Fitting an antibody to the ribosomal silencing factor RsfS

A surface that mixes aromatic and aliphatic side chains with carboxylates poses a double problem: a binder has to cover the greasy parts without stripping water from charges that it cannot pair. The site on the target here, ribosomal silencing factor RsfS from Mesoaciditogaceae, was such a surface.

The target sequence was: MSTLRKICDEILKEEDPNLVLLKMKGLSYLTDYFVIVTANSNVNMRSIRDRILEILKAANHHVIFYDKGDDHDWMIIDAGEMVIHIFTKQAREFYDIESLWSDTDRLDPKEV

The starting binder was an antibody Fv: VH: EVQLQQSGTVLARPGASVKMSCEASGYTYKSLIIHWVKQRPGQGLEWIGAINNRRGLTSYIQKFKGKAKLTAVTSTTSVYMELSSLTNEDSAVYYCTLLNPLVDLHYWGQGTLVTVSA VL: EIVLTQSPVTLSVTPGDSVSLSCRASRDVSIHLHWFQQTSHESPRLLIKYVSTLNSGIPSRFSGSGSGTDFTLSINSVETEDFGMYFCQQTQDIIVTFGGGTKLEIK

This is the structural model for those sequences.
């Protein structure tokens, strides 16, 4: 099971995560995948972040950067080949993430 | 190239309202997020608020709630800001900016000068 | 609302000097800190995004650093076109804020 698949499976344990997985084809981003998830609170957001970080660590997957703060509307984990975006519902709706990447391949999390 | 074109200079009286526009060209995403910034002469930059034109969703800093109203036209890339109950303190240059951290976009309009005088 | 405090308010230097401008946030903004230049009555110009990434077309004499709540814009060997106002901006929240600015002026 790939590291990406393990991350997606962990996210899918959440109630209503609105998980979106994008295969990035464009050269304007130096990553292969975006993983996009909605958290229902700041506590939930940190929990999701920390669980993903543990999966990456267990896979010996290098993490370039991640948001360490406790009070965010939006958190990023940059793992090079994948970037994970964790949003509150309000921030996700405001930034309207689906409209930004409508031209990219949307992948089924269970087929990676 | 993305460009933000703002409406022209406005002369207004105290107590009136003014509505100014910001139009994006060369922008290909379905969603346009326009931020508005106030700058008085010799002063710093004050963020007013932002609007997502596709969703009609707005956010304002507390100081400008009730002073500024952001609207959008869903069939175009035009966004509007209305300032109400004008006073001398509203005399400033108002910039619109296209600022979307998800796609690393930072573009500024040329500014609209608003002068409030009796 | 996240308050950004810039220091010094004014910095007087001779072309060729190297300088550092400070920006402090009232709470953690992670990497969502950007730097703008405004050298005239023109619109601000983005210099550095996400703390340390140079925007396209910006000379390499500009650099950024910092973490958490403390951030620095550095200019190695100031050139005459660099004089003007410098603002930091945070985009951690949907509500965006700017610092009060640092004026870089010729001495």

Every structure here was computed, and every binding outcome was a prediction from the modelled interface, not a measurement. Numbering ran sequentially along each chain, without an antibody scheme. Binder residues are marked heavy or light, and the rest belong to the target. Each design was compared with its parent, the best sequence up to that point.

Carrying heavy R54F and light S30L, the binder formed a weaker predicted interaction than the parent. Heavy Arg54 had made a salt bridge with target Asp96, which phenylalanine only grazed. Light Ser30 had hydrogen-bonded to Asp67, whereas leucine lay against Asp67, Lys68 and His72. Both swaps took a polar partner from a carboxylate, a plausible cost, and neither was kept.

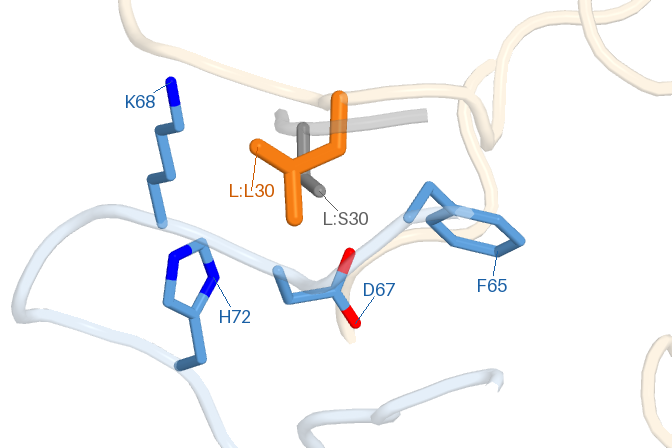
Light S30L is shown with the old side chain gray, the new one orange, and target Asp67, Lys68 and His72 blue. Throughout, dashed lines are the polar contacts of just the one model drawn; the text counts only contacts that most of the models share.

The predicted affinity of the heavy L57R and heavy L102M variant sank below the parent's, and it was dropped. Heavy Leu57 had rested on target Glu93 and Phe94; arginine formed a salt bridge with Glu93 but left the ring. Methionine kept all of heavy Leu102's partners, so the lost aromatic contact seemed the likelier cause.

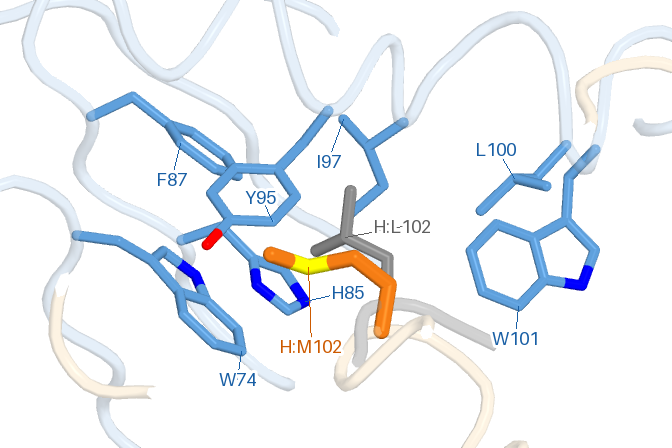
Heavy L102M is shown among target Trp74, Phe87, Tyr95 and Ile97.

The sequence containing heavy N52R was predicted to bind far more loosely and was discarded. Asparagine had hydrogen-bonded to the backbone of target Phe94, while arginine could not be placed reliably. A backbone partner has little freedom to adjust, so the longer side chain may simply not have fitted.

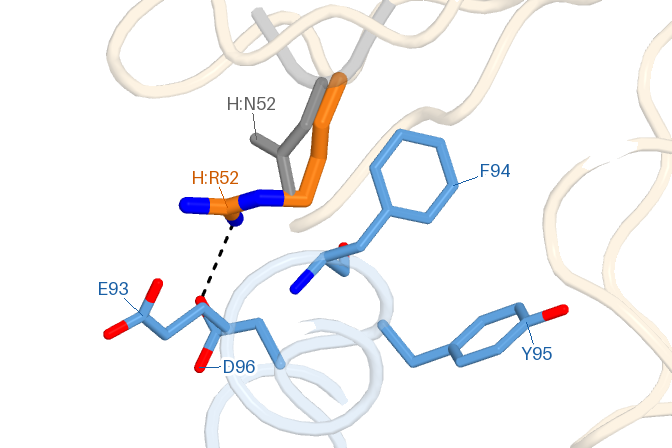
Heavy N52R is shown beside target Phe94, Tyr95 and Asp96.

With heavy Y29A and heavy L102F, predicted binding held steady, and the parent stayed. Alanine nearly lost the tyrosine's contact with target Leu100. Phenylalanine kept Trp74, Ile97 and Leu100, trading Phe87 and Tyr95 for His85 and Trp101. The swaps could have been individually harmless or could have cancelled.

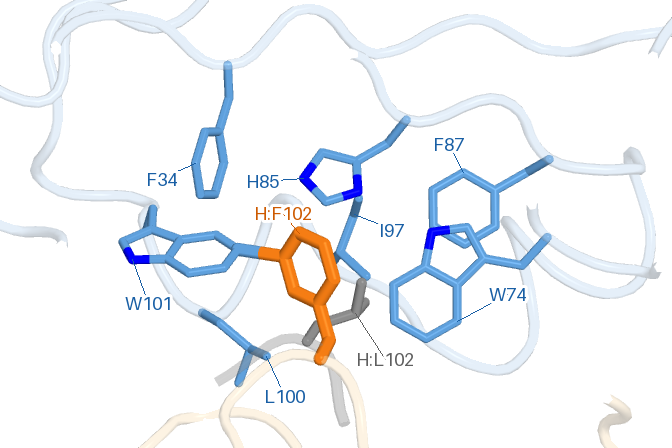
Heavy L102F is shown among target Trp74, His85, Leu100 and Trp101.

Once light H32F was made, the binder was expected to grip about as tightly as the parent. Phenylalanine preserved the histidine's contact with target Trp74 and also reached Ile76. The extra nonpolar contact brought no evident benefit, and the swap was not kept.

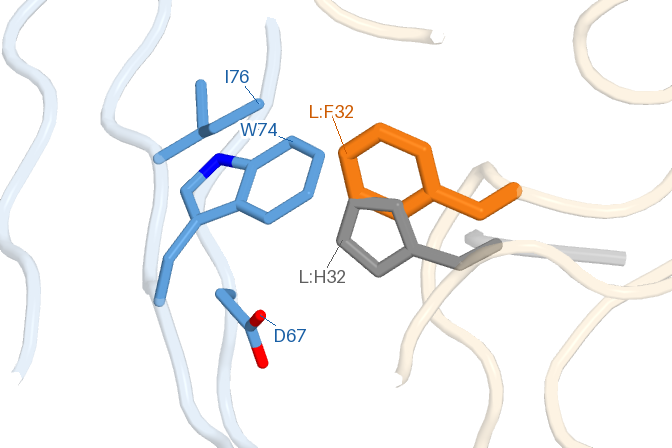
Light H32F is shown near target Asp67, Trp74 and Ile76.

Modelled binding after heavy L102I and light I94V remained comparable, leaving the parent in place. The new isoleucine lost target Leu100 but kept the rest of the hydrophobic cluster, and the shorter valine still met Ala91, Phe94 and Tyr95. Both sites apparently tolerated modest changes in aliphatic shape.

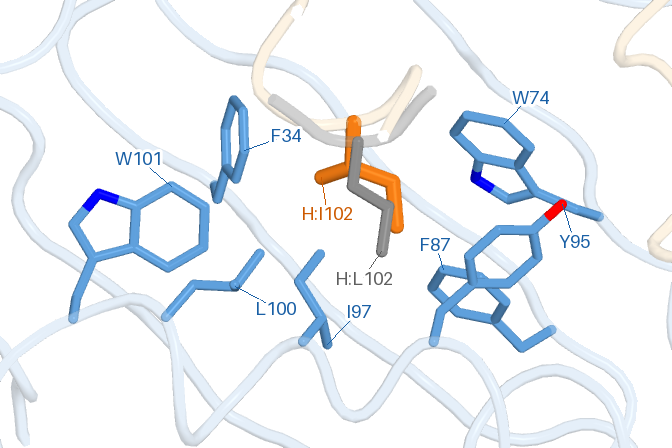
Heavy L102I is shown among target Trp74, Phe87, Tyr95 and Ile97.

Carrying heavy L102M and light Q92R, the binder formed a stronger predicted interaction and became the parent. Methionine again reproduced leucine's contacts. Arginine retained the glutamine's hydrogen bond and packing with target His72, while also reaching Asp67 and hydrogen-bonding to the Trp74 backbone. A long, positive donor plausibly suited this acidic neighbourhood, although it was never tested alone.

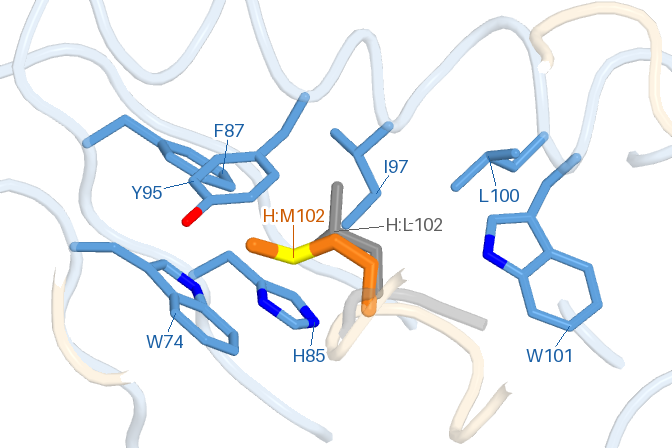
Heavy L102M is shown with target Trp74, Tyr95, Ile97 and Leu100.

The computed affinity of the heavy S31Y and heavy N52D variant fell far below the parent's, and it was dropped. Serine had hydrogen-bonded to target Asp96, and asparagine to the Phe94 backbone; neither replacement could be positioned with confidence. Aspartate lacks asparagine's side-chain donor and might have repelled nearby acids, but the tyrosine's bulk could also have contributed.

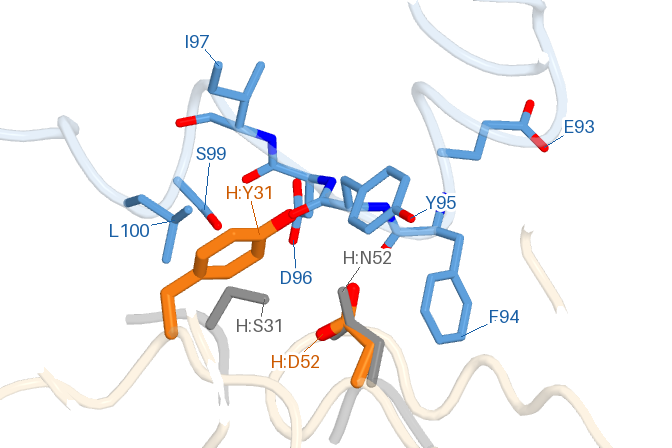
Heavy S31Y and N52D are laid onto the earlier design's pose, beside target Phe94, Asp96 and Leu100.

The sequence containing heavy S31H and heavy R54D bound with essentially unchanged tightness in the prediction and was not adopted. Histidine exchanged serine's hydrogen bond to target Asp96 for one to the Tyr95 backbone, and leaned on Asp96 and Leu100. Aspartate replaced the salt bridge to Asp96 with a like charge. Contacts also came and went elsewhere, and gains such as a backbone hydrogen bond between heavy Lys30 and target Leu100 may have offset the repulsion.

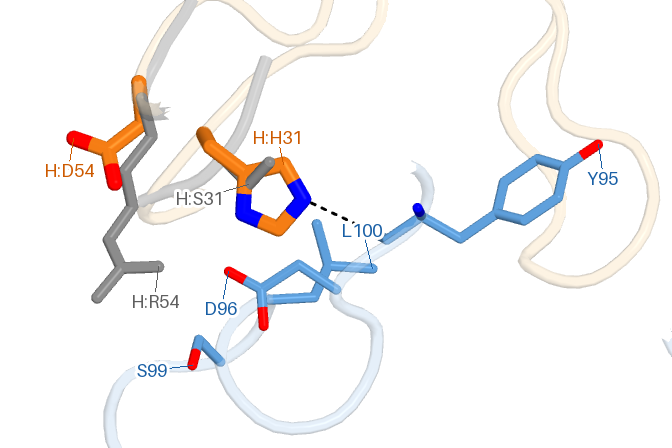
Heavy S31H and R54D are shown near target Tyr95, Asp96 and Leu100.

With heavy M102I and light H32Y, predicted binding improved, and both swaps were carried forward. Isoleucine kept methionine's partners except target Leu100. Tyrosine hydrogen-bonded to Asp67 and lay against Trp74, just as histidine had in this parent. The contacts therefore did not explain the gain.

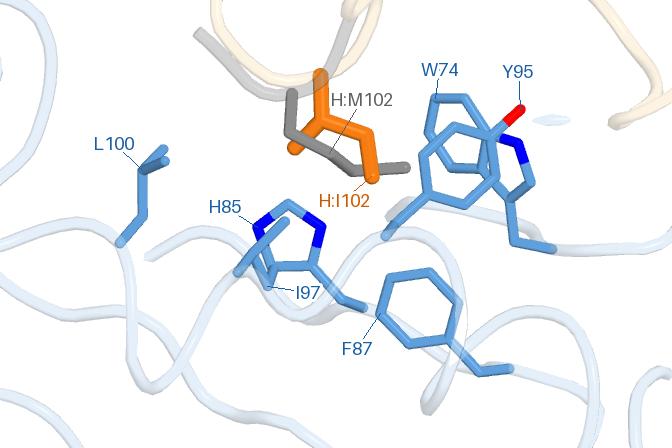
Heavy M102I is shown among target Trp74, Phe87, Tyr95 and Leu100.

Computed binding after heavy A50M and light Y32H deteriorated sharply, so the parent stayed. Methionine touched target Phe94 as alanine had, and histidine kept the tyrosine's partners. Elsewhere, despite some new contacts, heavy Ile33 lost Phe94, light Ile94 lost Tyr95, and light Arg92 moved its backbone hydrogen bond from Trp74 to Asp71. Methionine may have crowded its neighbours, though removing the tyrosine could also have mattered.

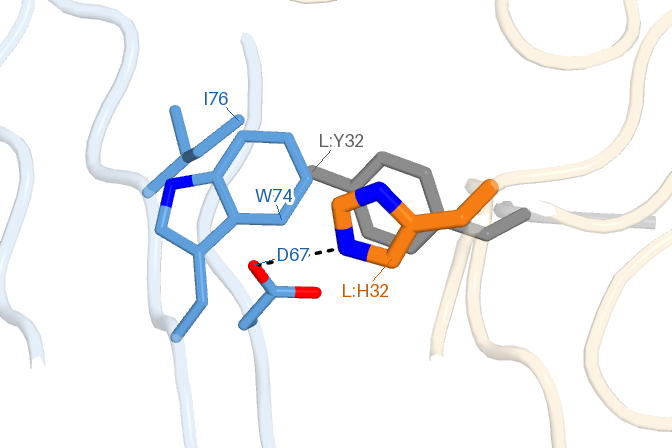
Light Y32H is shown near target Asp67, Trp74 and Ile76.

Once heavy A50I and light I31S were made, the binder was expected to grip more loosely, and neither swap was kept. Isoleucine retained alanine's contact with target Phe94, but heavy Ile33 again lost that ring, which reinforced the suspicion of crowding. Serine also gave up light Ile31's hydrophobic contact with Phe65, so the blame could not be divided.

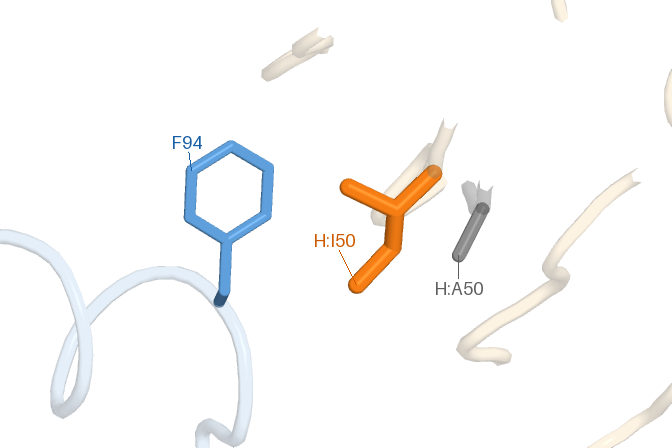
Heavy A50I is shown beside target Phe94.

Carrying heavy N100Q, the binder formed a stronger modelled interaction and became the parent. Asparagine had only brushed target Tyr95, whereas glutamine, one methylene longer, settled against Leu100. Heavy Ser31 gained contact with Leu100 and a hydrogen bond to Asp96, heavy Ile102 traded Phe87 and Tyr95 for Phe34, and light Tyr32 left Trp74. The gain belonged to this single swap, probably through both its reach and the surrounding adjustments.

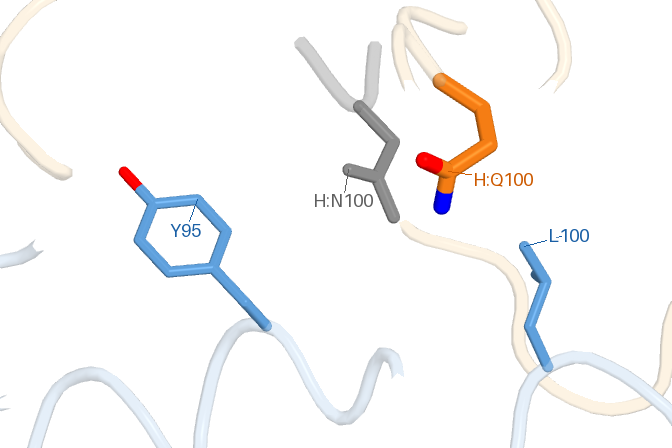
Heavy N100Q is shown with target Tyr95 and Leu100.

The predicted affinity of the heavy S31A and heavy L57I variant stayed level with that of the parent, which was retained. Alanine lost serine's hydrogen bond to target Asp96 but still touched Asp96 and Leu100, and isoleucine kept Glu93 and Phe94. Heavy Asn52 picked up a hydrogen bond to Asp96, perhaps compensating.

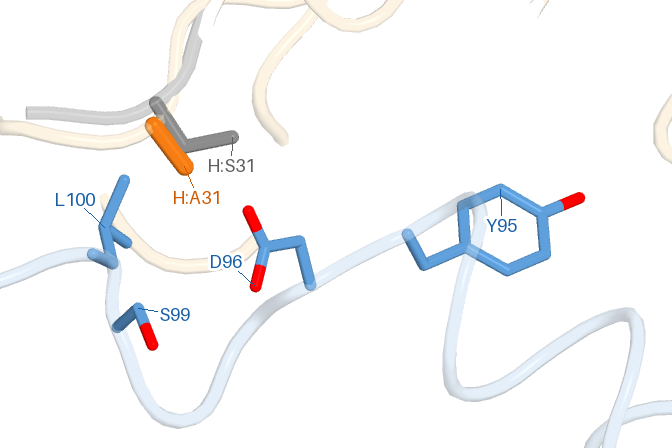
Heavy S31A is shown near target Asp96 and Leu100.

The sequence containing heavy K30N and light S30H was computed to bind more loosely and was set aside. Heavy Lys30 had touched target Ser102 and shared a backbone hydrogen bond with Leu100; asparagine merely skimmed Ser99. Histidine, replacing a scarcely engaged serine, met Phe65 and hydrogen-bonded to Asp78. The binder shifted, however, and heavy Tyr29 lost Trp101, so the new contacts may have come at the expense of established ones.

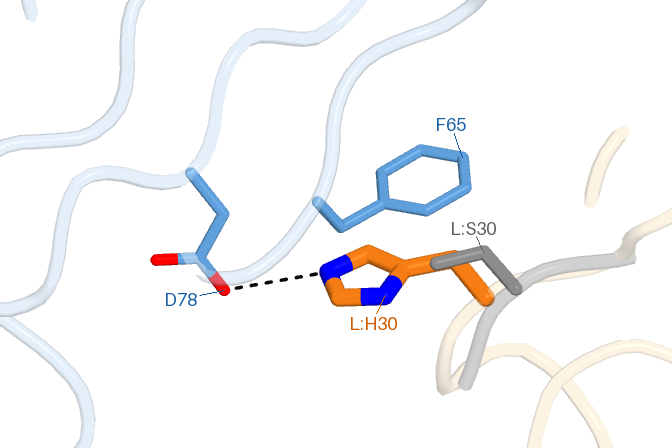
Light S30H is shown near target Phe65 and Asp78, with the old binder laid onto the new pose.

With light S30W and light I31F, modelled binding held steady, and the parent remained. Tryptophan reached target Gly69 and His72 where serine had made little contact, and phenylalanine took over isoleucine's place against Phe65. Meanwhile heavy Ser31 lost its Asp96 hydrogen bond and Leu100 contact, possibly cancelling any benefit from the larger rings.

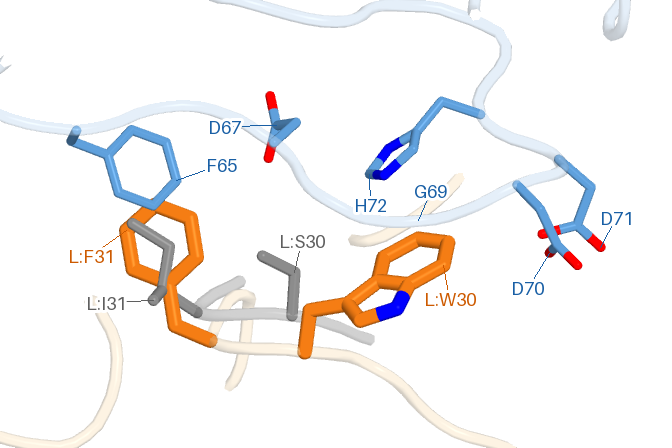
Light S30W and I31F are shown near target Phe65, Gly69 and His72.

Once heavy L57I was made alone, the binder was expected to grip about as tightly as the parent, and the swap was not kept. Isoleucine covered target Glu93 and Phe94 as leucine had, suggesting that the position of the branch mattered little.

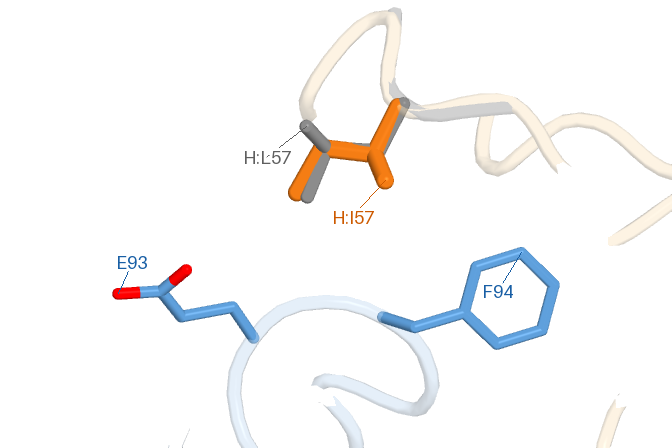
Heavy L57I is shown beside target Glu93 and Phe94.

The best design overall carried heavy N100Q, heavy L102I, light H32Y and light Q92R, and was predicted to bind far better than the starting antibody. Its sequence was: VH: EVQLQQSGTVLARPGASVKMSCEASGYTYKSLIIHWVKQRPGQGLEWIGAINNRRGLTSYIQKFKGKAKLTAVTSTTSVYMELSSLTNEDSAVYYCTLLQPIVDLHYWGQGTLVTVSA VL: EIVLTQSPVTLSVTPGDSVSLSCRASRDVSIYLHWFQQTSHESPRLLIKYVSTLNSGIPSRFSGSGSGTDFTLSINSVETEDFGMYFCQQTRDIIVTFGGGTKLEIK

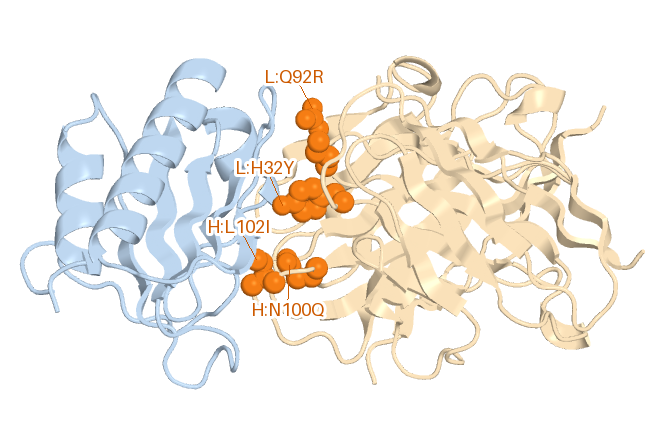
The whole final complex is shown with the target pale blue, the binder pale orange, and side chains that differ from the start as orange spheres.

Taken together, the predictions favored nonpolar cover for the target's hydrophobic residues. In the confidently modelled final interface, heavy Ile33, heavy Leu57 and light Ile94 surrounded target Phe94, while heavy Tyr29, heavy Ile102 and heavy Val103 covered Leu100 and Trp101, and light Ile31 met Phe65. Heavy position 102 appeared to accept several hydrophobic shapes. Glutamine at heavy 100, long enough to reach Leu100, was the only gain traced to a single swap.

Around that core, the predictions favored hydrogen-bond donors: asparagine at heavy 52 for the Phe94 backbone, tyrosine at light 32 for Asp67, and arginine at light 92 near Asp71 and His72. Heavy Arg54 paired with Asp96, although it proved replaceable in one combination. The predictions argued against replacing heavy Asn52 and, less directly because the swaps came in pairs, against enlarging heavy Ala50, disturbing heavy Lys30, or putting polar side chains at heavy 57 or light 31. Added bulk and new contacts were no guarantee of better predicted binding, particularly where existing contacts were lost to make room.